# Side-chain requirements of a nanobody interface with a DUF2147 protein

The target was a DUF2147 domain-containing protein from Pseudomonadota: MRFYCLALLAALPAAAHAAEPITGQWVTKEAKAIVTIAPCGGGLLCGKVTKALKPFTEGNGLDIRNPDPALRTRPIVGLTILSGFKDTGRDWRGRIYNPEEGRDYRSILRRLPDGSLEVKGCWGIFCQTQNWKAVR

The starting binder was a nanobody (VHH) of 119 residues: EVQLVESGGGLVQPGRSLTLSCAASGFTVSSYLLGWYRQAPGKQRELVAAIIGGSTEYADSVKGRFTISRDNAKNSIYLQMNSLRPEDTALYYCARFDDLMSSLEDIVWGQGTQVTVSS

A model of the two together, with the target as the first chain:
């Protein structure tokens, strides 16, 4: 009895589980921009601002709040703001850059059952969440 | 209407301590994510410490030296700064967040209090 119970448990390998796909086009919070998520090498995903949906009110659409003065003249449209996202089986983990603040965060991305993208940014134990809608 | 007023800055020698205060009005400090930013000359503002509920976080550069706290009865937050270094020299701002990833336009700022650490 003890022998065949152990054999049954050993016959079930741990299934590798991929996180729900997050590639595609996403409308950011308050419909400010479209971010396109695509492969960027090494099995990683990255996200680039591909369209502004609202006019920028400060900085004439430039990355003026970047901590590096040499980067402040680059346009926000075309900018990679999601970087290095790795599939963990449950979600995607990488970094998010907020050009309106000039600050990056550890980030967790997850596709929700309703088709939206949960975008989480964290500083230590403090996390805040946004939901981005898929472009149809 | 919503205001944050910092005080307690000054000139101190390296290795000394200083306590910053931030009095809030127009809202209840216990209900919000609050924190301290600092801005050194020629630098962007950086988040130094934050508090919500019983939880706190610190930038690596100040961890172990700075302590954020809240007094609900006085509707205030504080920053205890120990073992001060010349690189802590900055204008210190109290801040209230709606969201951690908020635009700087959406953060409620105080006017700032100057801390200068010099021999």
């Amino acid at each position: 009895m003890r022998f065949y119970c152990l054999a049954l448990l050993a016959a079930l390998p741990a299934a590798a589980h991929a996180a729900e796909p997050i590639t595609g086009q996403w409308v950011t919070k308050e419909a400010k921009a479209i971010v396109t998520i695509a492969p960027c090498g090494g099995g990683l995903l990255c996200g680039k601002v591909t369209k502004a949906l609202k006019p920028f009110t400060e900085g004439n659409g430039l990355d003026i709040r970047n901590p590096d003065p040499a980067l402040r003249t680059r346009p926000i449209v075309g900018l990679t703001i999601l970087s290095g996202f790795k599939d963990t089986g449950r979600d995607w983990r990488g970094r998010i850059y907020n050009p309106e603040e000039g600050r990056d965060y550890r980030s967790i991305l997850r596709r929700l059952p309703d088709g939206s993208l949960e975008v989480k940014g964290c500083w230590g134990i403090f996390c805040q969440t946004q939901n981005w809608k898929a472009v149809r | 209407e919503v205001q944050l007023v910092e005080s307690g800055g000054g000139l101190v020698q390296p290795g000394r301590s200083l306590t910053l205060s931030c009095a809030a009005s127009g809202f209840t400090v216990s209900s919000y994510l609050l924190g301290w930013y600092r801005q050194a000359p020629g630098k962007q503002r950086e988040l130094v410490a934050a508090i919500i509920g019983g939880s706190t976080e610190y930038a690596d550069s100040v961890k172990g030296r700075f302590t954020i706290s809240r007094d609900n009865a006085k509707n205030s937050i504080y920053l205890q700064m120990n073992s001060l270094r010349p690189e802590d020299t900055a204008l210190y701002y109290c801040a209230r967040f709606d969201d951690l990833m908020s635009s700087l336009e959406d953060i409620v700022w105080g006017q700032g209090t100057q801390v200068t650490v010099s021999s």

The site on the target comprised a hydrophobic stretch from Trp123 to Phe126, an adjoining strand surface bearing Ile96, Tyr105, Gly121 and Gln128, and a polar border that included Lys29, Glu58, Arg65, Glu100 and Glu101. In the starting model, the binder's CDR2 met the hydrophobic stretch, while CDR3 lay across the strands and reached the border. Residues are numbered sequentially along each chain, not by an antibody scheme. All structures and binding effects described here were computed, and none was measured.

## CDR2 and the hydrophobic stretch

The first step, Ser55Gly in CDR2, was predicted to improve binding. The serine had rested against target Phe126, whereas glycine only grazed that ring and Ile125. New hydrogen bonds appeared in CDR3, linking the backbones of binder Ser102 and Leu104 to target Asn98 and Glu100, respectively, and binder Glu105 to target Thr57. Glycine's backbone freedom may have let the nanobody settle differently. This variant became the parent, the best design so far and the basis for further mutation.

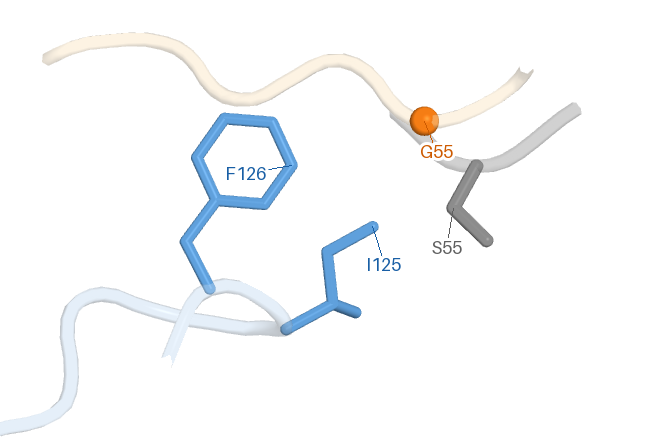
Ser55Gly beside target Ile125 and Phe126, with the old side chain in gray, the new in orange and target residues in blue. Each close-up shows one of several predicted models, with close polar atoms joined by dashes; a bond that most other predictions lack is treated as absent in the text.

Glu57Tyr, also in CDR2, underperformed the parent by a wide margin in silico and was dropped. The glutamate had lain along target Trp123, Gly124 and Phe126. The variant could not be placed reliably on the target, so its contacts are unknown, but a rigid ring may not fit where a slender, flexible chain did.

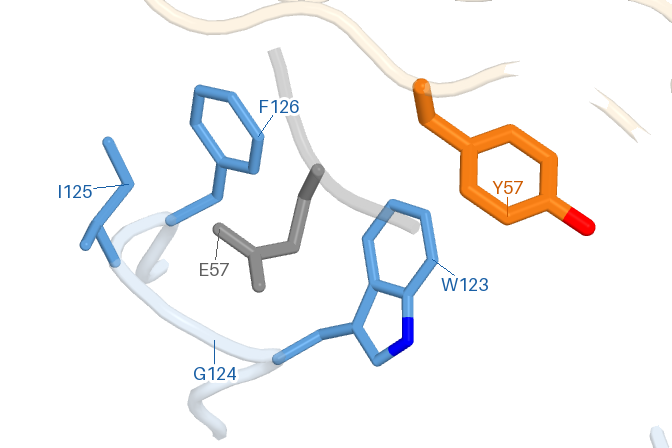
Glu57Tyr with target Trp123, Gly124, Ile125 and Phe126.

## CDR3, the polar border and the aromatic contacts

Ser103His in CDR3 was expected to reduce affinity sharply and was not kept. The serine had sat against target Glu100, and no dependable complex emerged with histidine. Although histidine can pair with a carboxylate, the result suggests limited room here.

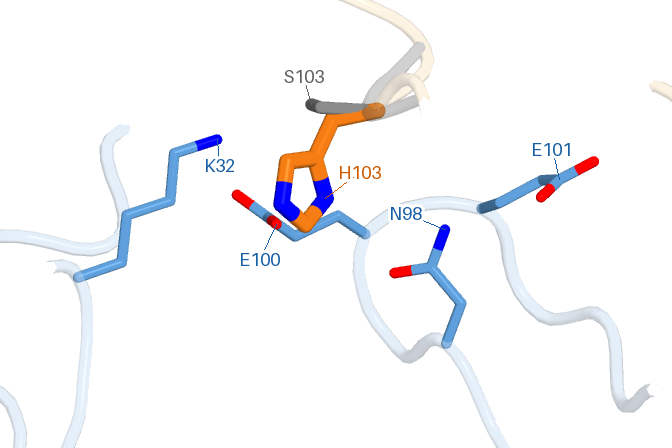
Ser103His, overlaid on the parent's pose, near target Lys32, Asn98, Glu100 and Glu101.

The double mutation Thr56Tyr/Leu104Asp was far inferior by the score, leaving the parent in place. Thr56 in CDR2 had only brushed target Ile125 and Phe126, while Leu104 in CDR3 had leaned on target Arg65 and Glu101 and shared a backbone hydrogen bond with Glu100. An aspartate might be repelled by those two glutamates, but the variant's position was uncertain and neither mutation was tested alone.

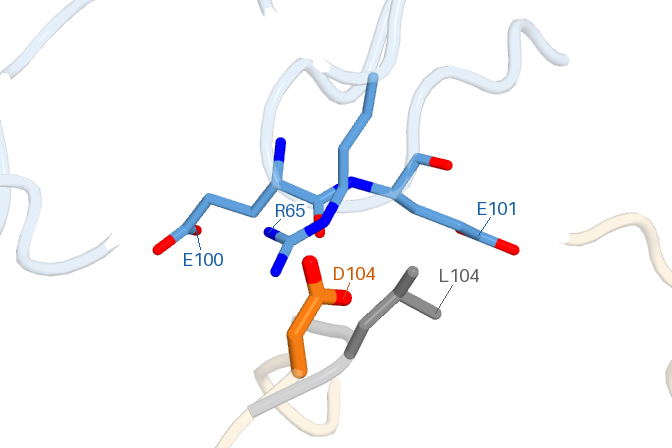
Leu104Asp, superimposed on the parent's pose, with target Arg65, Glu100 and Glu101.

Ala50Val/Ser103Arg was predicted to impair binding severely and was discarded. In the parent, Ala50 of CDR2 nestled against target Trp123 and Phe126, and Ser103 against target Glu100. Offering that glutamate a positive partner did not yield a credible complex. Both mutations added bulk, so crowding at either position was plausible.

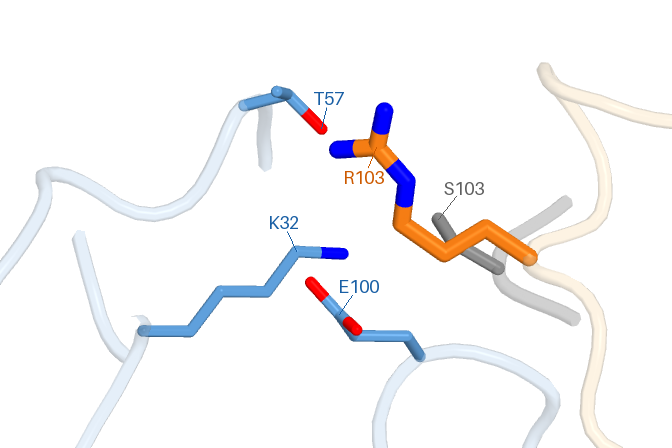
Ser103Arg with target Lys32, Thr57 and Glu100.

With Glu57Asn/Leu100Tyr, the design greatly underperformed in silico, and the parent stood. Leu100 of CDR3 had been lodged among target Tyr105, Cys122, Trp123 and Phe126, the last two of which also met binder Glu57. No reliable geometry was obtained. Tyrosine may have been too large or polar for the leucine's niche, although the shorter asparagine could also have contributed.

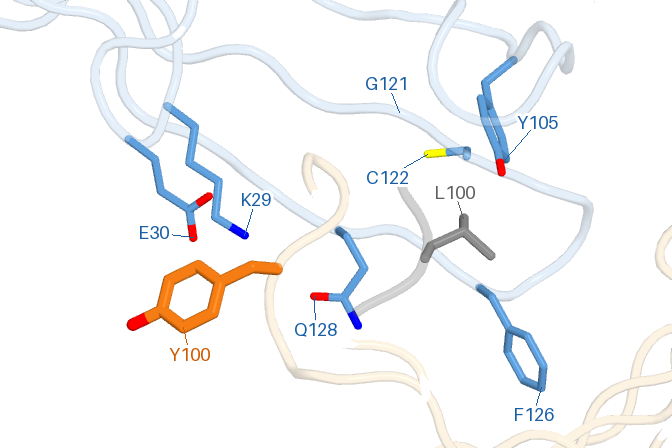
Leu100Tyr, placed on the parent's pose, amid target residues including Tyr105, Cys122, Phe126 and Gln128.

Glu105Tyr in CDR3 left predicted binding essentially unchanged and was not adopted. The glutamate had hydrogen-bonded to target Thr57 and the backbone of Glu58, at the price of lying near Glu58's negative charge. Tyrosine simply rested against Thr57, so relief from repulsion may have offset the lost hydrogen bonds.

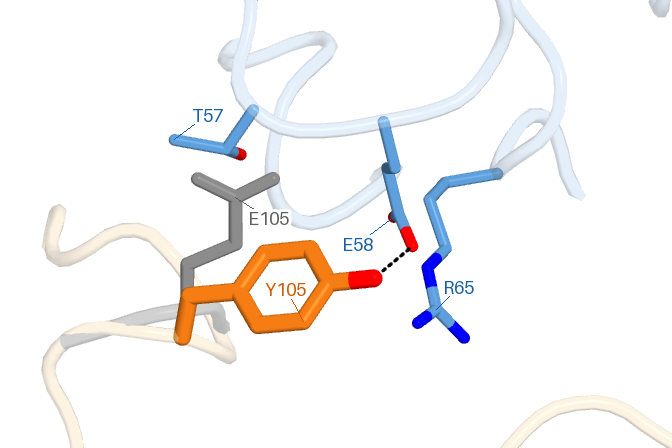
Glu105Tyr near target Thr57, Glu58 and Arg65.

For Ala50Trp, a large loss of affinity was expected, and the alanine was retained. Its methyl group had fitted against target Trp123 and Phe126, whereas the tryptophan variant found no convincing placement. Together with the earlier valine-containing variant, this suggested that the target's rings leave space for only a small side chain.

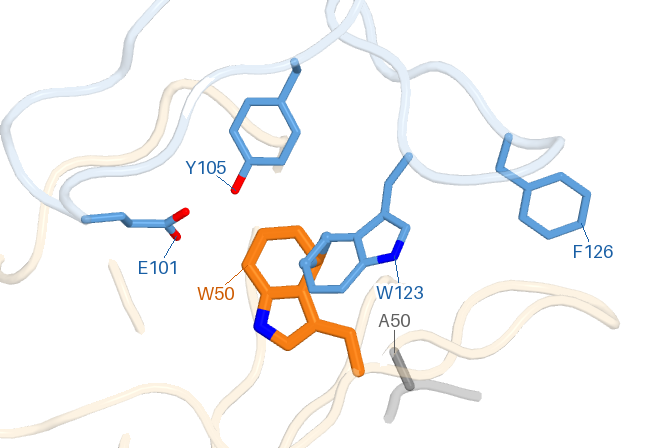
Ala50Trp with target Glu101, Tyr105, Trp123 and Phe126.

## The surroundings of target Phe126 and the strand surface

Ile52Tyr/Asp99Glu outperformed the parent by a wide margin in silico and replaced it. Position 52 in CDR2 contacted target Phe126 before and after, but now offered an aromatic ring. In CDR3, Glu99 preserved the salt bridge to target Lys29 and the contact with Gln128, and added a hydrogen bond to that glutamine. Ring-to-ring packing and the longer reach of glutamate are both reasonable explanations, and their shares could not be separated.

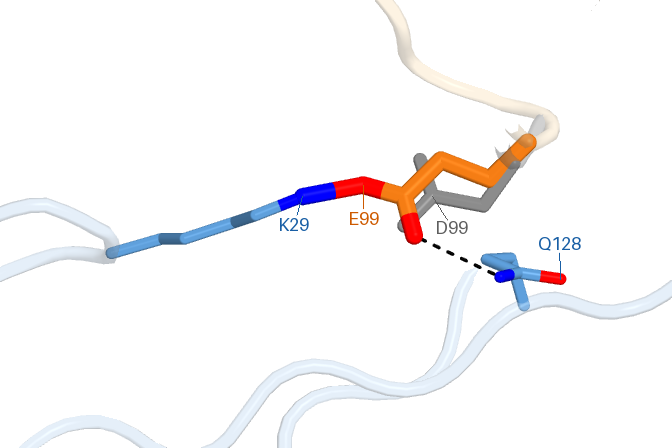
Asp99Glu with target Lys29 and Gln128.

Glu57Ile/Met101Leu proved far inferior to the new parent by the score and was set aside. Glu57 had run along target Trp123 to Phe126, hydrogen-bonding to the Ile125 backbone. Met101 of CDR3 had stretched across target Tyr105, Gly121, Gln128 and Gln130, with its backbone bonded to Asn98. An isoleucine side chain cannot form hydrogen bonds, and branched leucine lacks methionine's reach, but without a trustworthy model either cause remained conjecture.

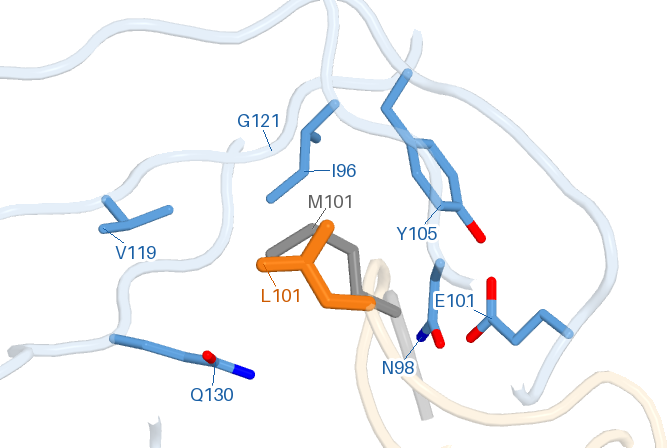
Met101Leu among target residues including Ile96, Asn98, Tyr105, Gly121 and Gln130.

The next step, Tyr58Phe/Leu100Lys, was predicted to impair binding greatly and was rejected. Tyr58 in CDR2 had only skimmed target Trp123, whereas Leu100 had engaged target Tyr105, Cys122, Phe126, Cys127 and Gln128. The variant's arrangement was unresolved. Burying a charge in this largely nonpolar niche seemed the likelier cost, though the pair alone could not establish that.

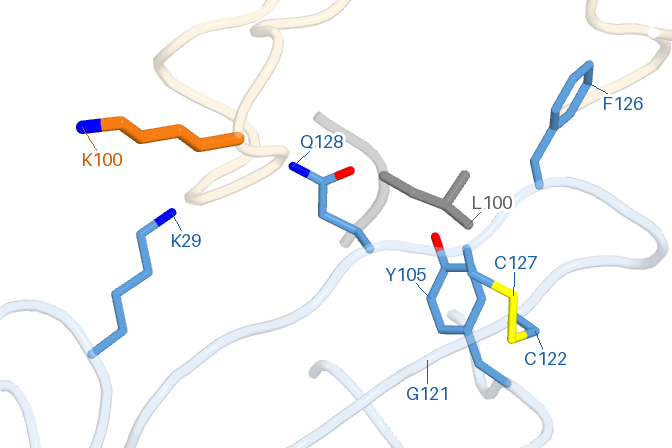
Leu100Lys, overlaid on the parent's pose, with target residues including Lys29, Tyr105, Cys122 and Phe126.

Glu57Tyr, now made in the parent carrying Tyr52 and Glu99, again underperformed heavily in silico and was dropped. The glutamate's contacts with target Trp123 to Phe126, including its bond to the Ile125 backbone, gave way to no well-defined complex. The penalty for tyrosine thus held in both backgrounds.

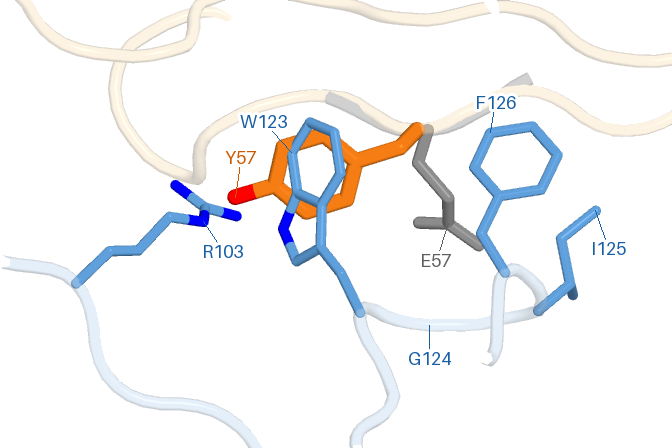
Glu57Tyr, superimposed on the parent's pose, beside target Arg103 and Trp123 to Phe126.

## The base of CDR3 and the edge of CDR2

Phe97Ile, at the base of CDR3, was superior by the score and was carried forward. Neither residue made a lasting contact with the target. Elsewhere, the backbone of binder Met101 gained hydrogen bonds to target Glu101 and Gln130, while binder Glu99 lost its hydrogen bond to target Gln128 and binder Leu100 lost contact with target Cys122. Direct contacts did not explain the gain, which may reflect a shift in how the loop was supported.

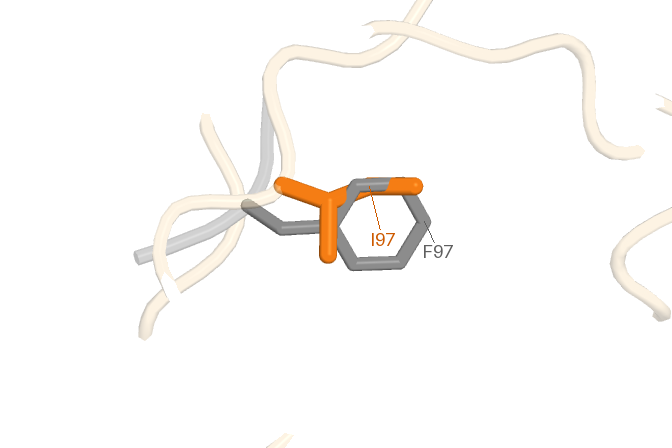
Phe97Ile, with no target residue near enough to be drawn.

Glu57Thr performed on a par with the parent in silico, so glutamate stayed. Threonine no longer pressed against target Ile125, but kept the hydrogen bond to its backbone and the contacts with Trp123, Gly124 and Phe126. The negative charge therefore appeared dispensable, and the contrast with tyrosine pointed to a need for a modestly sized hydrogen-bonding group.

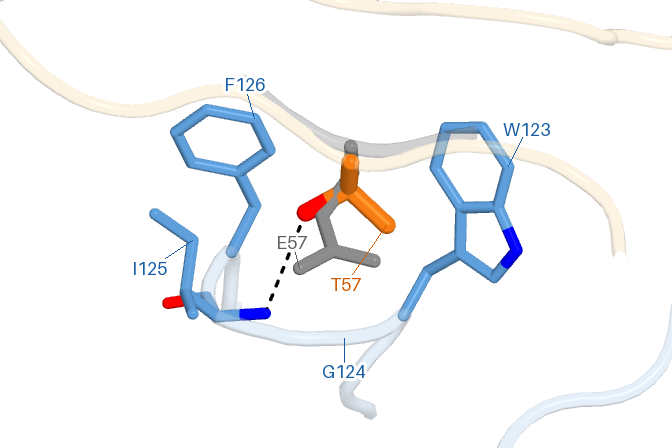
Glu57Thr alongside target Trp123, Gly124, Ile125 and Phe126.

Tyr58Phe alone was expected to leave affinity about the same and was not taken up. Both rings made only glancing contact with target Trp123, so the hydroxyl seemed to matter little. Although the parent had changed in the interim, this result implicated the lysine in the earlier Tyr58Phe/Leu100Lys loss.

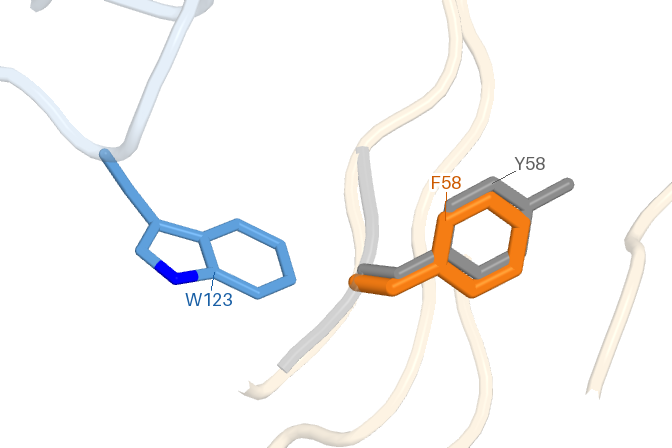
Tyr58Phe next to target Trp123.

## The interface as a whole

The best design carried Ile52Tyr/Ser55Gly/Phe97Ile/Asp99Glu. It far outperformed the starting nanobody in silico, and its interface was modelled with confidence.

Its sequence was: EVQLVESGGGLVQPGRSLTLSCAASGFTVSSYLLGWYRQAPGKQRELVAAIYGGGTEYADSVKGRFTISRDNAKNSIYLQMNSLRPEDTALYYCARIDELMSSLEDIVWGQGTQVTVSS

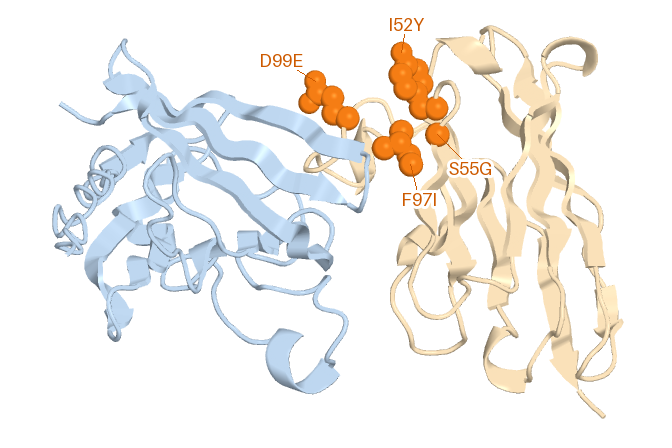
The final complex, with the target in pale blue, the binder in pale orange and side chains that differ from the start as orange spheres.

The predictions favored a binder that surrounds target Trp123 and Phe126 with Leu33, Leu47, a small Ala50 and a position 57 able to hydrogen-bond to the target's Ile125 backbone, as glutamate and threonine did. In CDR3, they favored nonpolar Leu100 and Met101 against target Tyr105, an acid at 99 facing target Lys29, and backbone hydrogen bonds to target Asn98 and Glu100. Tyr52 and Glu99 were beneficial as a pair, while Gly55 and Ile97 helped with little or no direct contact. Binder positions 58 and 105 tolerated the replacements tried.

By the same predictions, the changes to avoid were tryptophan at 50, tyrosine at 57 and histidine at 103. Lysine at 100 was strongly suspect. Tyrosine at 100, leucine at 101, arginine at 103 and aspartate at 104 also warrant caution, although each was seen only alongside a second mutation.